# Reworking an antibody Fv against an Aspergillus Apple domain-containing protein

Target sequence: MLFTTSLLHLAAIFCSLTLATASADCLSELTYNEFASFNGAPITFKYGLLNATACGQYCERVKGCQAWSYVEGGGECDLYSSPALSTTVIHQFAHGRCSDSPVEQN

Starting Fv: VH: DVHLQESGPGLVKPSQSLSLTCYVTGYPINIPYEITWIRQFPGNKLEWMGYINPYGDENYNPSLKNRISITRDTSKNQFFLKLNSVTAEDTASYYCAATFVRQSHRDDYWGQGTTLTVSS VL: QIVLTQSPAIMSASPGEKVTLTCSASSTVSSAGLYWYQQKPGSSPKLWIYSPFFLRSGVPARFSGSGSGTSYSLTISSLEAEDGASYFCHQRHLNNNTFGGGTKLEIK

Co-folded model of the target and the binder:
């Protein structure tokens, strides 16, 4: 009984670990009303994104993206390969960074 | 200095496809740029056609989306426009333009344009 | 499609005058995505003002941009002869990208 139950728990844990393979999380540090300054040009940029969440999701899709900046209105989303150097309170801007805990891909 | 040059056939028959190439030289190292295709009709009206960003994402004018494609060869810094099923209304000067973004600064460079005539 | 209207299509003014060019949108557009282009005869357009009050590097300080919502303007505080050109507004509101019809500014 205990041995059989242990095997089922191990199988469930293993299945959960394999199902947990995912992209980096770039939304957990989303900050509104802040302009983030970076060292250098973005690695890419895109217009027309509806909101800051969409910009963070774009960062999740782009390899090497570690941080992002978004401006309300035209929807410019700038992606960066390194964290911001500083921030300043400015309406209409948002930014975020990706987690430092990369997800292992099997 | 950044320089863009369009190249294309000059004349295309109705119902055929238009293919244009944009050659980009002199760009700053490690500064990404977006390529946009724009056309200017007789009478000087401008129409945005689409772009390809540094990551390779494409965005198209909805009025053209079913017959346009923008592609690139990053190893040669060449960008391509294809427009299918052309009509006389596609007669225009075609431009490629590069846009460079550095946080709060923007700069662009346009090619000289290439004229396309759609005629039997 | 958001329609940008620039009226009049042709405007004449003398050196030293203050000139204001207008761009009206059929619905609210993002001010951050509102641009102005200058085009001289025989040349391609070039970015002049962006977002909607920043000058492209090298644009003379006599130029300024302003506006929000559906109403935008390009102002030349004291016109100079080299300012004669066609001026186009352009907007990039989300996935909608359109140009205005342009205003040709002629120097008297």
């Amino acid at each position: 009984m205990l041995f059989t139950t242990s095997l089922l728990h191990l199988a469930a844990i293993f299945c959960s670990l394999t199902l947990a393979t995912a992209s980096a999380d770039c939304l957990s540090e989303l900050t509104y009303n802040e302009f983030a300054s970076f060292n250098g040009a973005p690695i890419t940029f895109k217009y027309g994104l509806l909101n800051a969440t969409a910009c963070g999701q774009y960062c999740e899709r782009v390899k090497g993206c570690q941080a992002w900046s978004y401006v309300e209105g035209g929807g410019e989303c700038d992606l960066y390969s390194s964290p911001a150097l500083s921030t300043t309170v400015i309406h209409q801007f948002a930014h975020g960074r990706c987690s430092d805990s990369p997800v292992e891909q099997n | 200095d950044v320089h863009l040059q369009e190249s294309g056939p000059g004349l295309v028959k109705p119902s055929q496809s238009l293919s244009l190439t944009c050659y980009v030289t002199g760009y700053p190292i490690n500064i990404p740029y977006e390529i946009t295709w724009i056309r200017q009709f007789p009478g000087n009206k401008l129409e945005w056609m689409g772009y390809i960003n540094p990551y390779g994402d494409e965005n198209y004018n909805p009025s053209l989306k079913n017959r346009i494609s923008i592609t690139r060869d990053t190893s040669k810094n060449q960008f391509f426009l294809k427009l299918n099923s052309v009509t006389a209304e596609d007669t225009a000067s075609y431009y490629c333009a590069a846009t460079f973004v550095r946080q709060s600064h923007r700069d662009d460079y346009w090619g000289q344009g290439t004229t396309l005539t759609v005629s039997s | 499609q958001i329609v940008l209207t620039q009226s009049p299509a042709i405007m004449s003014a003398s050196p030293g005058e203050k000139v204001t060019l207008t761009c009206s949108a059929s619905s609210t557009v993002s001010s951050a995505g509102l641009y102005w282009y200058q085009q001289k005869p025989g040349s391609s357009p070039k970015l002049w003002i962006y977002s909607p009050f920043f000058l492209r590097s090298g644009v003379p300080a006599r130029f300024s941009g302003s506006g929000s919502g559906t109403s935008y303007s390009l102002t030349i505080s004291s016109l100079e002869a080299e300012d004669g050109a066609s001026y186009f507004c352009h907007q990039r509101h989300l996935n909608n990208n359109t140009f205005g019809g342009g205003t040709k500014l002629e120097i008297k």

The site centred on the target's I43–Y47 strand, with helix residues Y58 and R61 and the glycine-rich turn around G73 nearby. The starting heavy chain covered the strand and helix, while the light chain met Y47, G48, L50 and the turn. All structures here were computer models, and the binding effects were predicted from them rather than measured.

Binder residues carry H: or L: for the heavy or light chain, and target residues have no prefix. Numbering is sequential along each chain.

## 1. H:Y55F/L:Y35D

H:Y55F/L:Y35D was predicted to impair binding relative to the start. H:Y55 had packed against T44, Y58 and V62 and hydrogen-bonded to T44 and the R61 backbone, while L:Y35 had grazed Y47. The replacements removed a hydroxyl and swapped a ring for an acid, but the design could not be placed reliably, leaving the cause open.

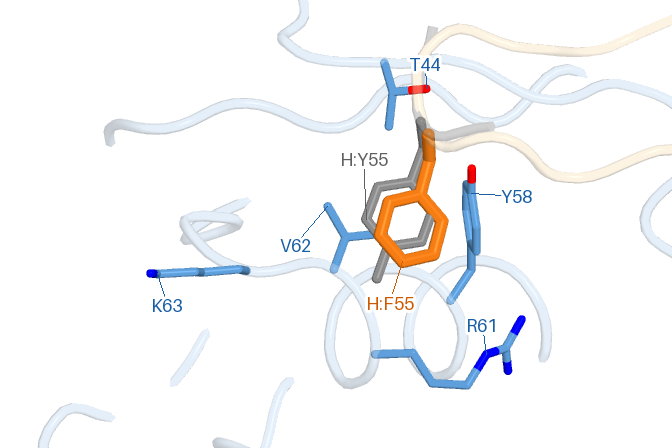
H:Y55F near T44, Y58, R61 and V62, with the old side chain gray, the new one orange and target residues blue. Dashes in these pictures mark polar contacts in a single prediction; the text follows the consensus of the predictions, so the two can differ.

## 2. H:P32L/L:L94V

With H:P32L/L:L94V, the Fv was expected to be a much weaker binder. H:P32 had rested on I43, and L:L94 on G48 and L50. No dependable model emerged. Losing proline may have loosened CDR-H1, or valine may have been too short for its target loop.

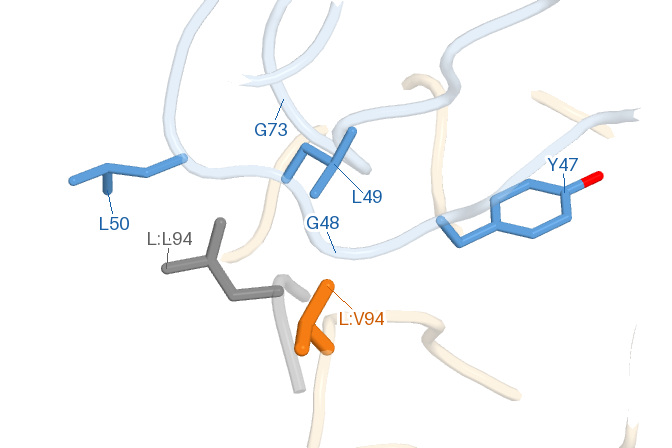
L:L94V, overlaid on the earlier design's pose, beside G48, L49 and L50.

## 3. L:G33F/L:L94Y

L:G33F/L:L94Y was predicted to improve binding and became the running best. Where glycine had only brushed G74, L:F33 packed against Y47, V71, G73, G74 and E76. L:Y94 kept leucine's contacts, added L49 and G73–G75, and hydrogen-bonded to the G73 backbone, although L:S30 lost its bond to G74.

Target glycines leave their backbone accessible to flat rings, which probably suited this pair of aromatics.

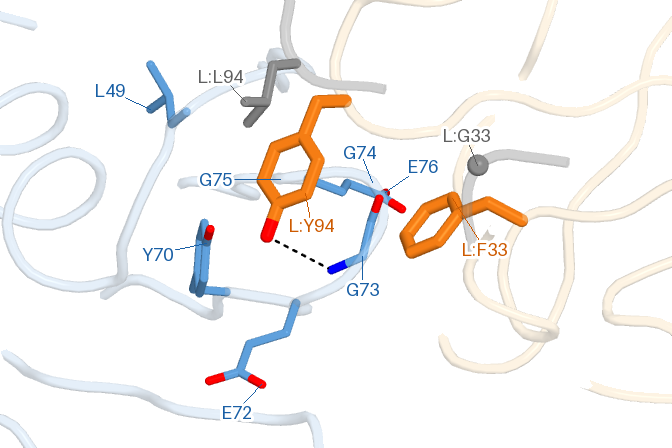
L:G33F/L:L94Y with L49 and the E72–E76 segment.

## 4. H:N53W/L:S30D

H:N53W/L:S30D was predicted to impair binding severely. H:N53 had hydrogen-bonded to Y58 and the F45 backbone, and L:S30 had touched G73. The new binding geometry was uncertain. Tryptophan may have crowded a small polar site, though the added charge near G73 could also have mattered.

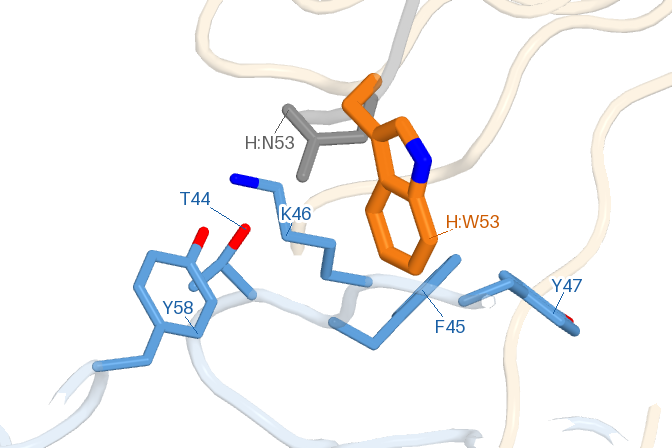
H:N53W beside the T44–Y47 strand and Y58.

## 5. H:Y55L/L:R92L

Predicted binding was about the same with H:Y55L/L:R92L, so neither replacement was kept. H:L55 still packed against T44 and V62 but gave up Y58 and the hydrogen bond to T44. L:L92 met Y47 as arginine had, suggesting that this contact needed no charge. Elsewhere, new heavy-chain packing on F45 and Y47 may have offset the losses, which included L:F33's contact with Y47.

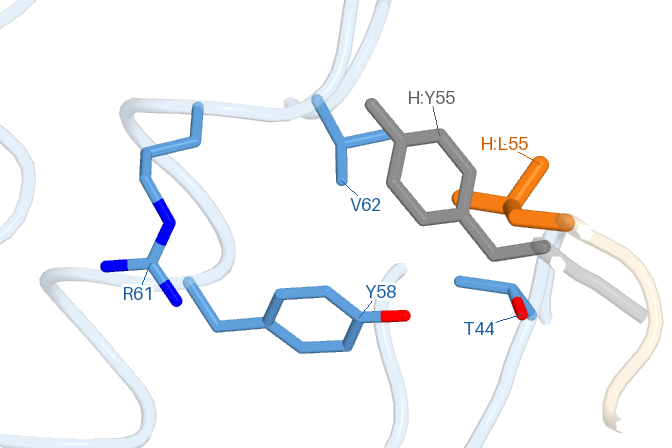
H:Y55L with T44, Y58, R61 and V62.

## 6. H:V101K/L:A32Y

The design carrying H:V101K/L:A32Y was expected to be a much stronger binder, and it became the running best. H:K101 preserved valine's packing on F45, reached P42 and formed salt bridges with E76 and D78. L:Y32 lay against V71 and F93, where alanine had made no lasting contact.

Lysine offers a hydrocarbon stem for packing and a positive tip for nearby acids, while tyrosine can cover a hydrophobic patch. Either or both could have driven the gain.

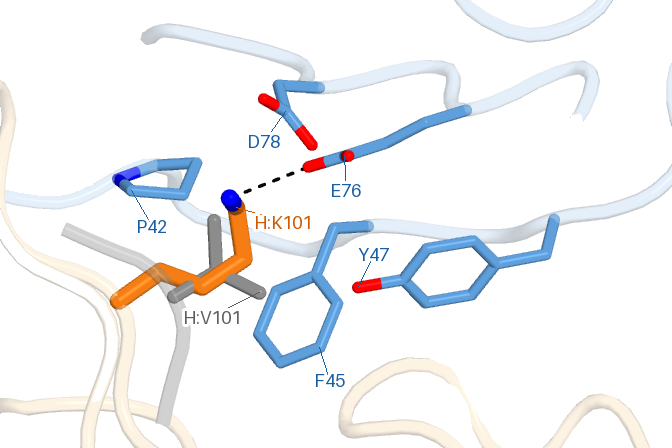
H:V101K among P42, F45, E76 and D78.

## 7. H:P32W/H:Y51T

H:P32W/H:Y51T was expected to give a weaker binder. Despite its size, tryptophan contacted only I43, as proline had. H:Y51 had hydrogen-bonded to the Y47 backbone, whereas threonine made no steady contact. The design apparently surrendered a bond while gaining little from the extra bulk.

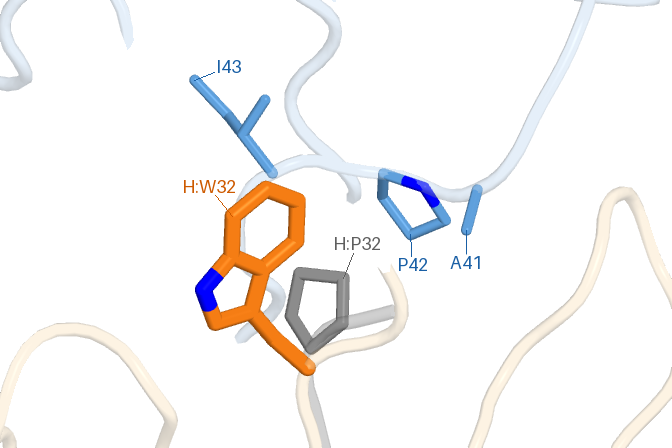
H:P32W next to A41, P42 and I43.

## 8. H:Y55D/H:D57E

H:Y55D/H:D57E left predicted binding essentially unchanged and was not carried forward. H:D55 lost tyrosine's contacts with R61 and V62 but hydrogen-bonded to T44 and Y58. H:E57 kept the K46 salt bridge while losing Y58. H:Y51 and H:N53 also lost hydrogen bonds, so this polar network seemed able to rearrange at little net cost.

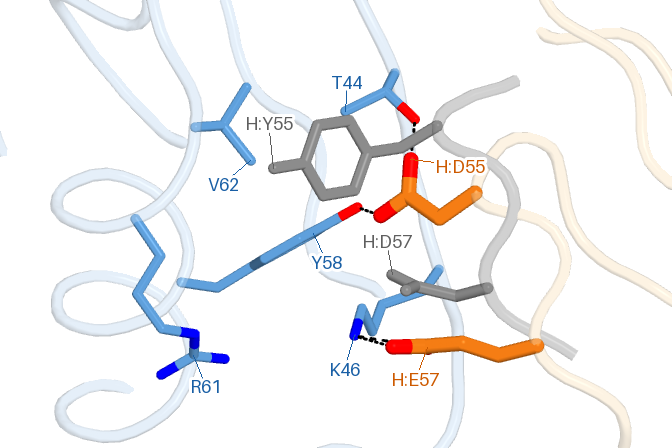
H:Y55D/H:D57E facing T44, K46, Y58 and V62.

## 9. H:D57N/L:N95T

H:D57N/L:N95T was predicted to impair binding sharply. Asparagine still touched K46 and hydrogen-bonded to Y58, but it could not form aspartate's salt bridge with K46. L:N95 and L:T95 both merely skimmed the target. The lost charge was the likeliest explanation, although it was not tested alone.

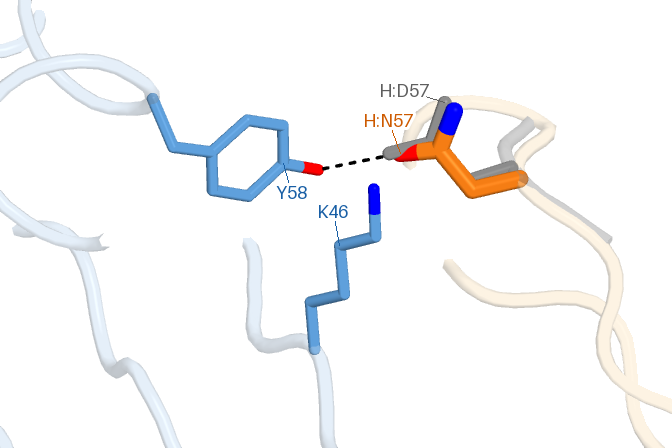
H:D57N with K46 and Y58.

## 10. H:D57R/L:F33L

A much weaker binder was expected from H:D57R/L:F33L. No trustworthy pose was available to show new contacts. Arginine would put a positive charge where aspartate had paired with K46, and leucine would remove the ring spanning Y47 and the glycine-rich turn. Both were plausible liabilities.

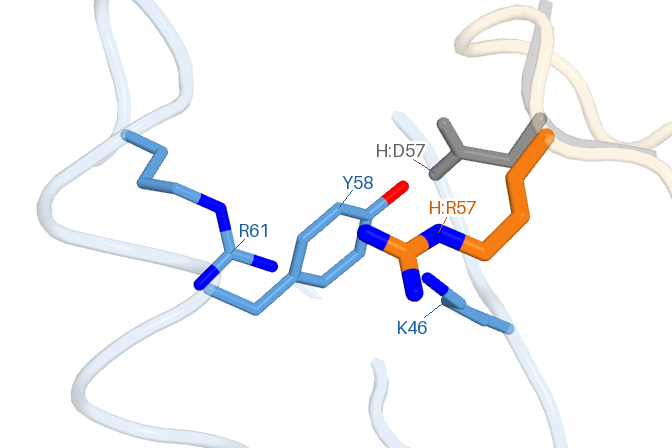
H:D57R, superimposed on the earlier design's pose, near K46, Y58 and R61.

## 11. H:R106Y/L:Y94M

The pair H:R106Y/L:Y94M was predicted to impair binding. Arginine's hydrogen bond to Y47 gave way to a glancing contact. L:M94 retained G48 and L50 and made backbone hydrogen bonds with G73 and G74, but lacked tyrosine's packing on L49 and G73–G75. A flexible side chain may have covered that surface less well than a ring.

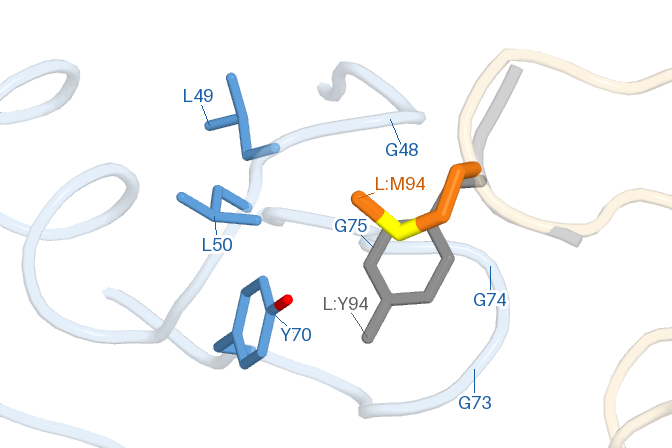
L:Y94M with G48–L50 and G73–G75.

## 12. L:R92I/L:N95G

L:R92I/L:N95G made little difference to predicted binding, and the running best stood. Isoleucine took over arginine's packing on Y47, while glycine, like asparagine, stayed at the fringe. H:T99 gained contact with F45 as L:Y94 lost G48 and L49, consistent with a roughly even trade.

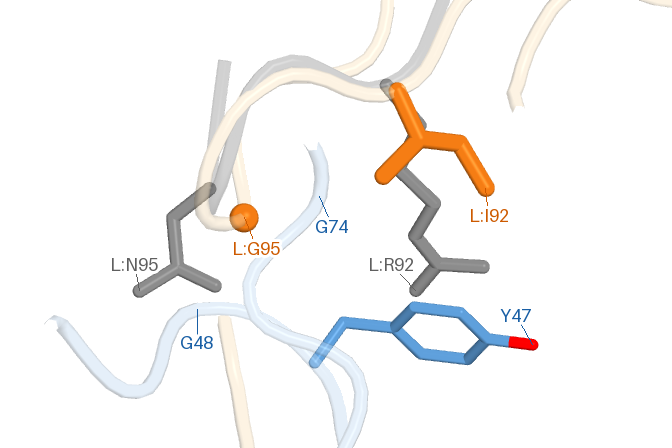
L:R92I/L:N95G near Y47, G48 and G74.

## 13. L:F33S/L:R92L

After L:F33S/L:R92L, the Fv was expected to be a weaker binder. Serine only grazed V71 and G75, in place of phenylalanine's broad packing. L:L92 still met Y47 and had been tolerated in design 5, so the missing ring was the more probable cause.

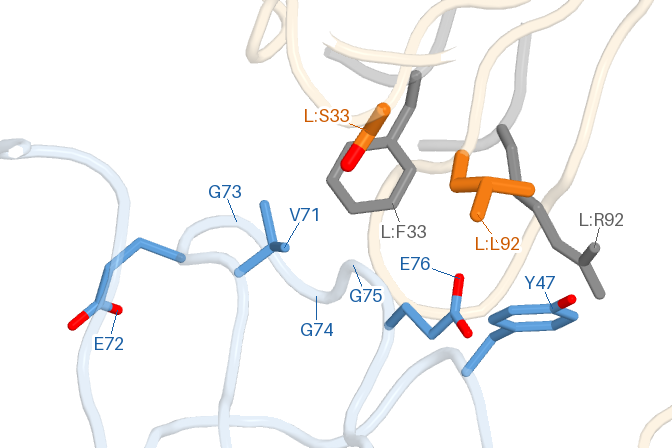
L:F33S/L:R92L with Y47 and the V71–E76 segment.

## 14. H:E34L/L:R92I

H:E34L/L:R92I was predicted to improve binding, making this design the running best. Glutamate had packed against F45, whereas H:L34 reached both F45 and Y47. L:I92 kept arginine's contact with Y47. Nearby, H:Y51 and H:T99 gained packing on K46 and F45, respectively, while H:D57 and H:P54 lost some.

Exchanging two charged side chains for hydrophobic ones probably suited this aromatic surface. The neutral result with L:R92I in design 12 hinted at a larger role for H:E34L, without isolating it.

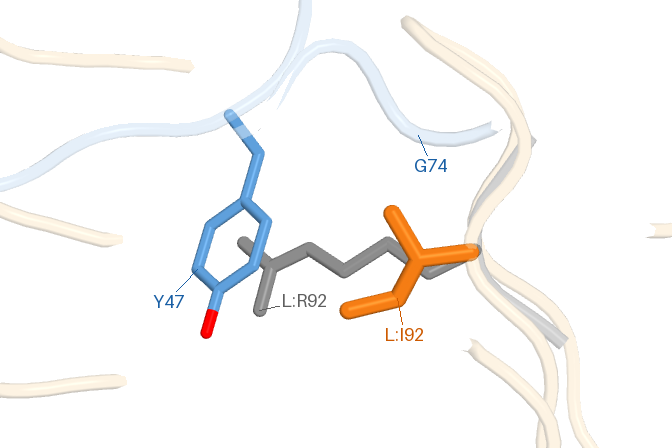
L:R92I beside Y47 and G74.

## 15. H:Y55L/L:N95Y

H:Y55L/L:N95Y was expected to bind about as well as the running best and was not adopted. Leucine preserved the packing on T44, Y58 and V62 without tyrosine's hydrogen bonds. L:Y95 only brushed G48 and L50, adding little to asparagine's marginal contact.

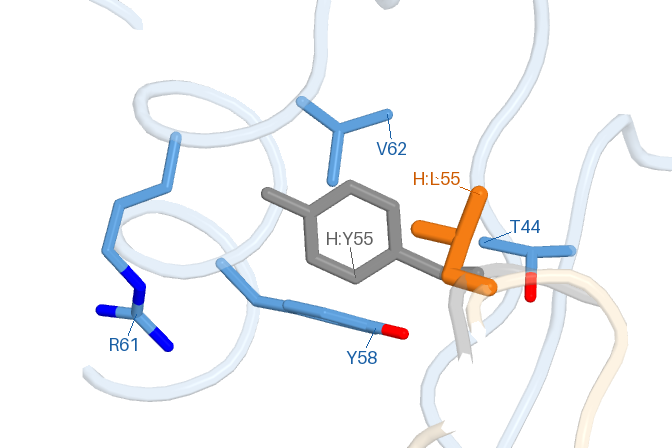
H:Y55L alongside T44, Y58, R61 and V62.

## The final design and what the target favored

Design 14 was the overall best and was expected to be a much stronger binder than the start. It carried H:E34L/H:V101K/L:A32Y/L:G33F/L:R92I/L:L94Y.

Final Fv: VH: DVHLQESGPGLVKPSQSLSLTCYVTGYPINIPYLITWIRQFPGNKLEWMGYINPYGDENYNPSLKNRISITRDTSKNQFFLKLNSVTAEDTASYYCAATFKRQSHRDDYWGQGTTLTVSS VL: QIVLTQSPAIMSASPGEKVTLTCSASSTVSSYFLYWYQQKPGSSPKLWIYSPFFLRSGVPARFSGSGSGTSYSLTISSLEAEDGASYFCHQIHYNNNTFGGGTKLEIK

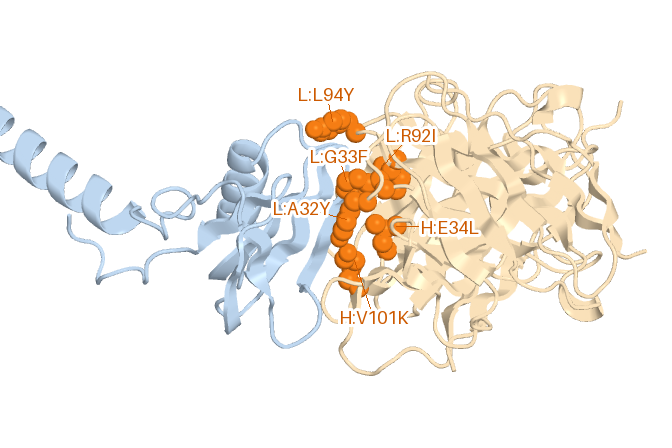
The final complex, with the target pale blue, the binder pale orange and side chains changed from the start as orange spheres.

Because replacements came in pairs, preferences at single positions remained inferences. The predictions favored aromatic rings at L:32, L:33 and L:94, covering V71, F93, the glycine-rich turn and G48–L50. They also favored aliphatic side chains at H:34 and L:92 against the F45/Y47 patch, lysine at H:101 near E76 and D78, and an acid at H:57 opposite K46. Keeping the hydrogen-bonding residues H:Y51, H:N53 and H:R106, along with H:P32, looked prudent. H:55 tolerated leucine or aspartate, and L:95 offered little contact with any residue tried.

The predictions argued against designs that neutralized or reversed the charge at H:57, removed the rings at L:33 or L:94, or added bulk at H:32 or H:53.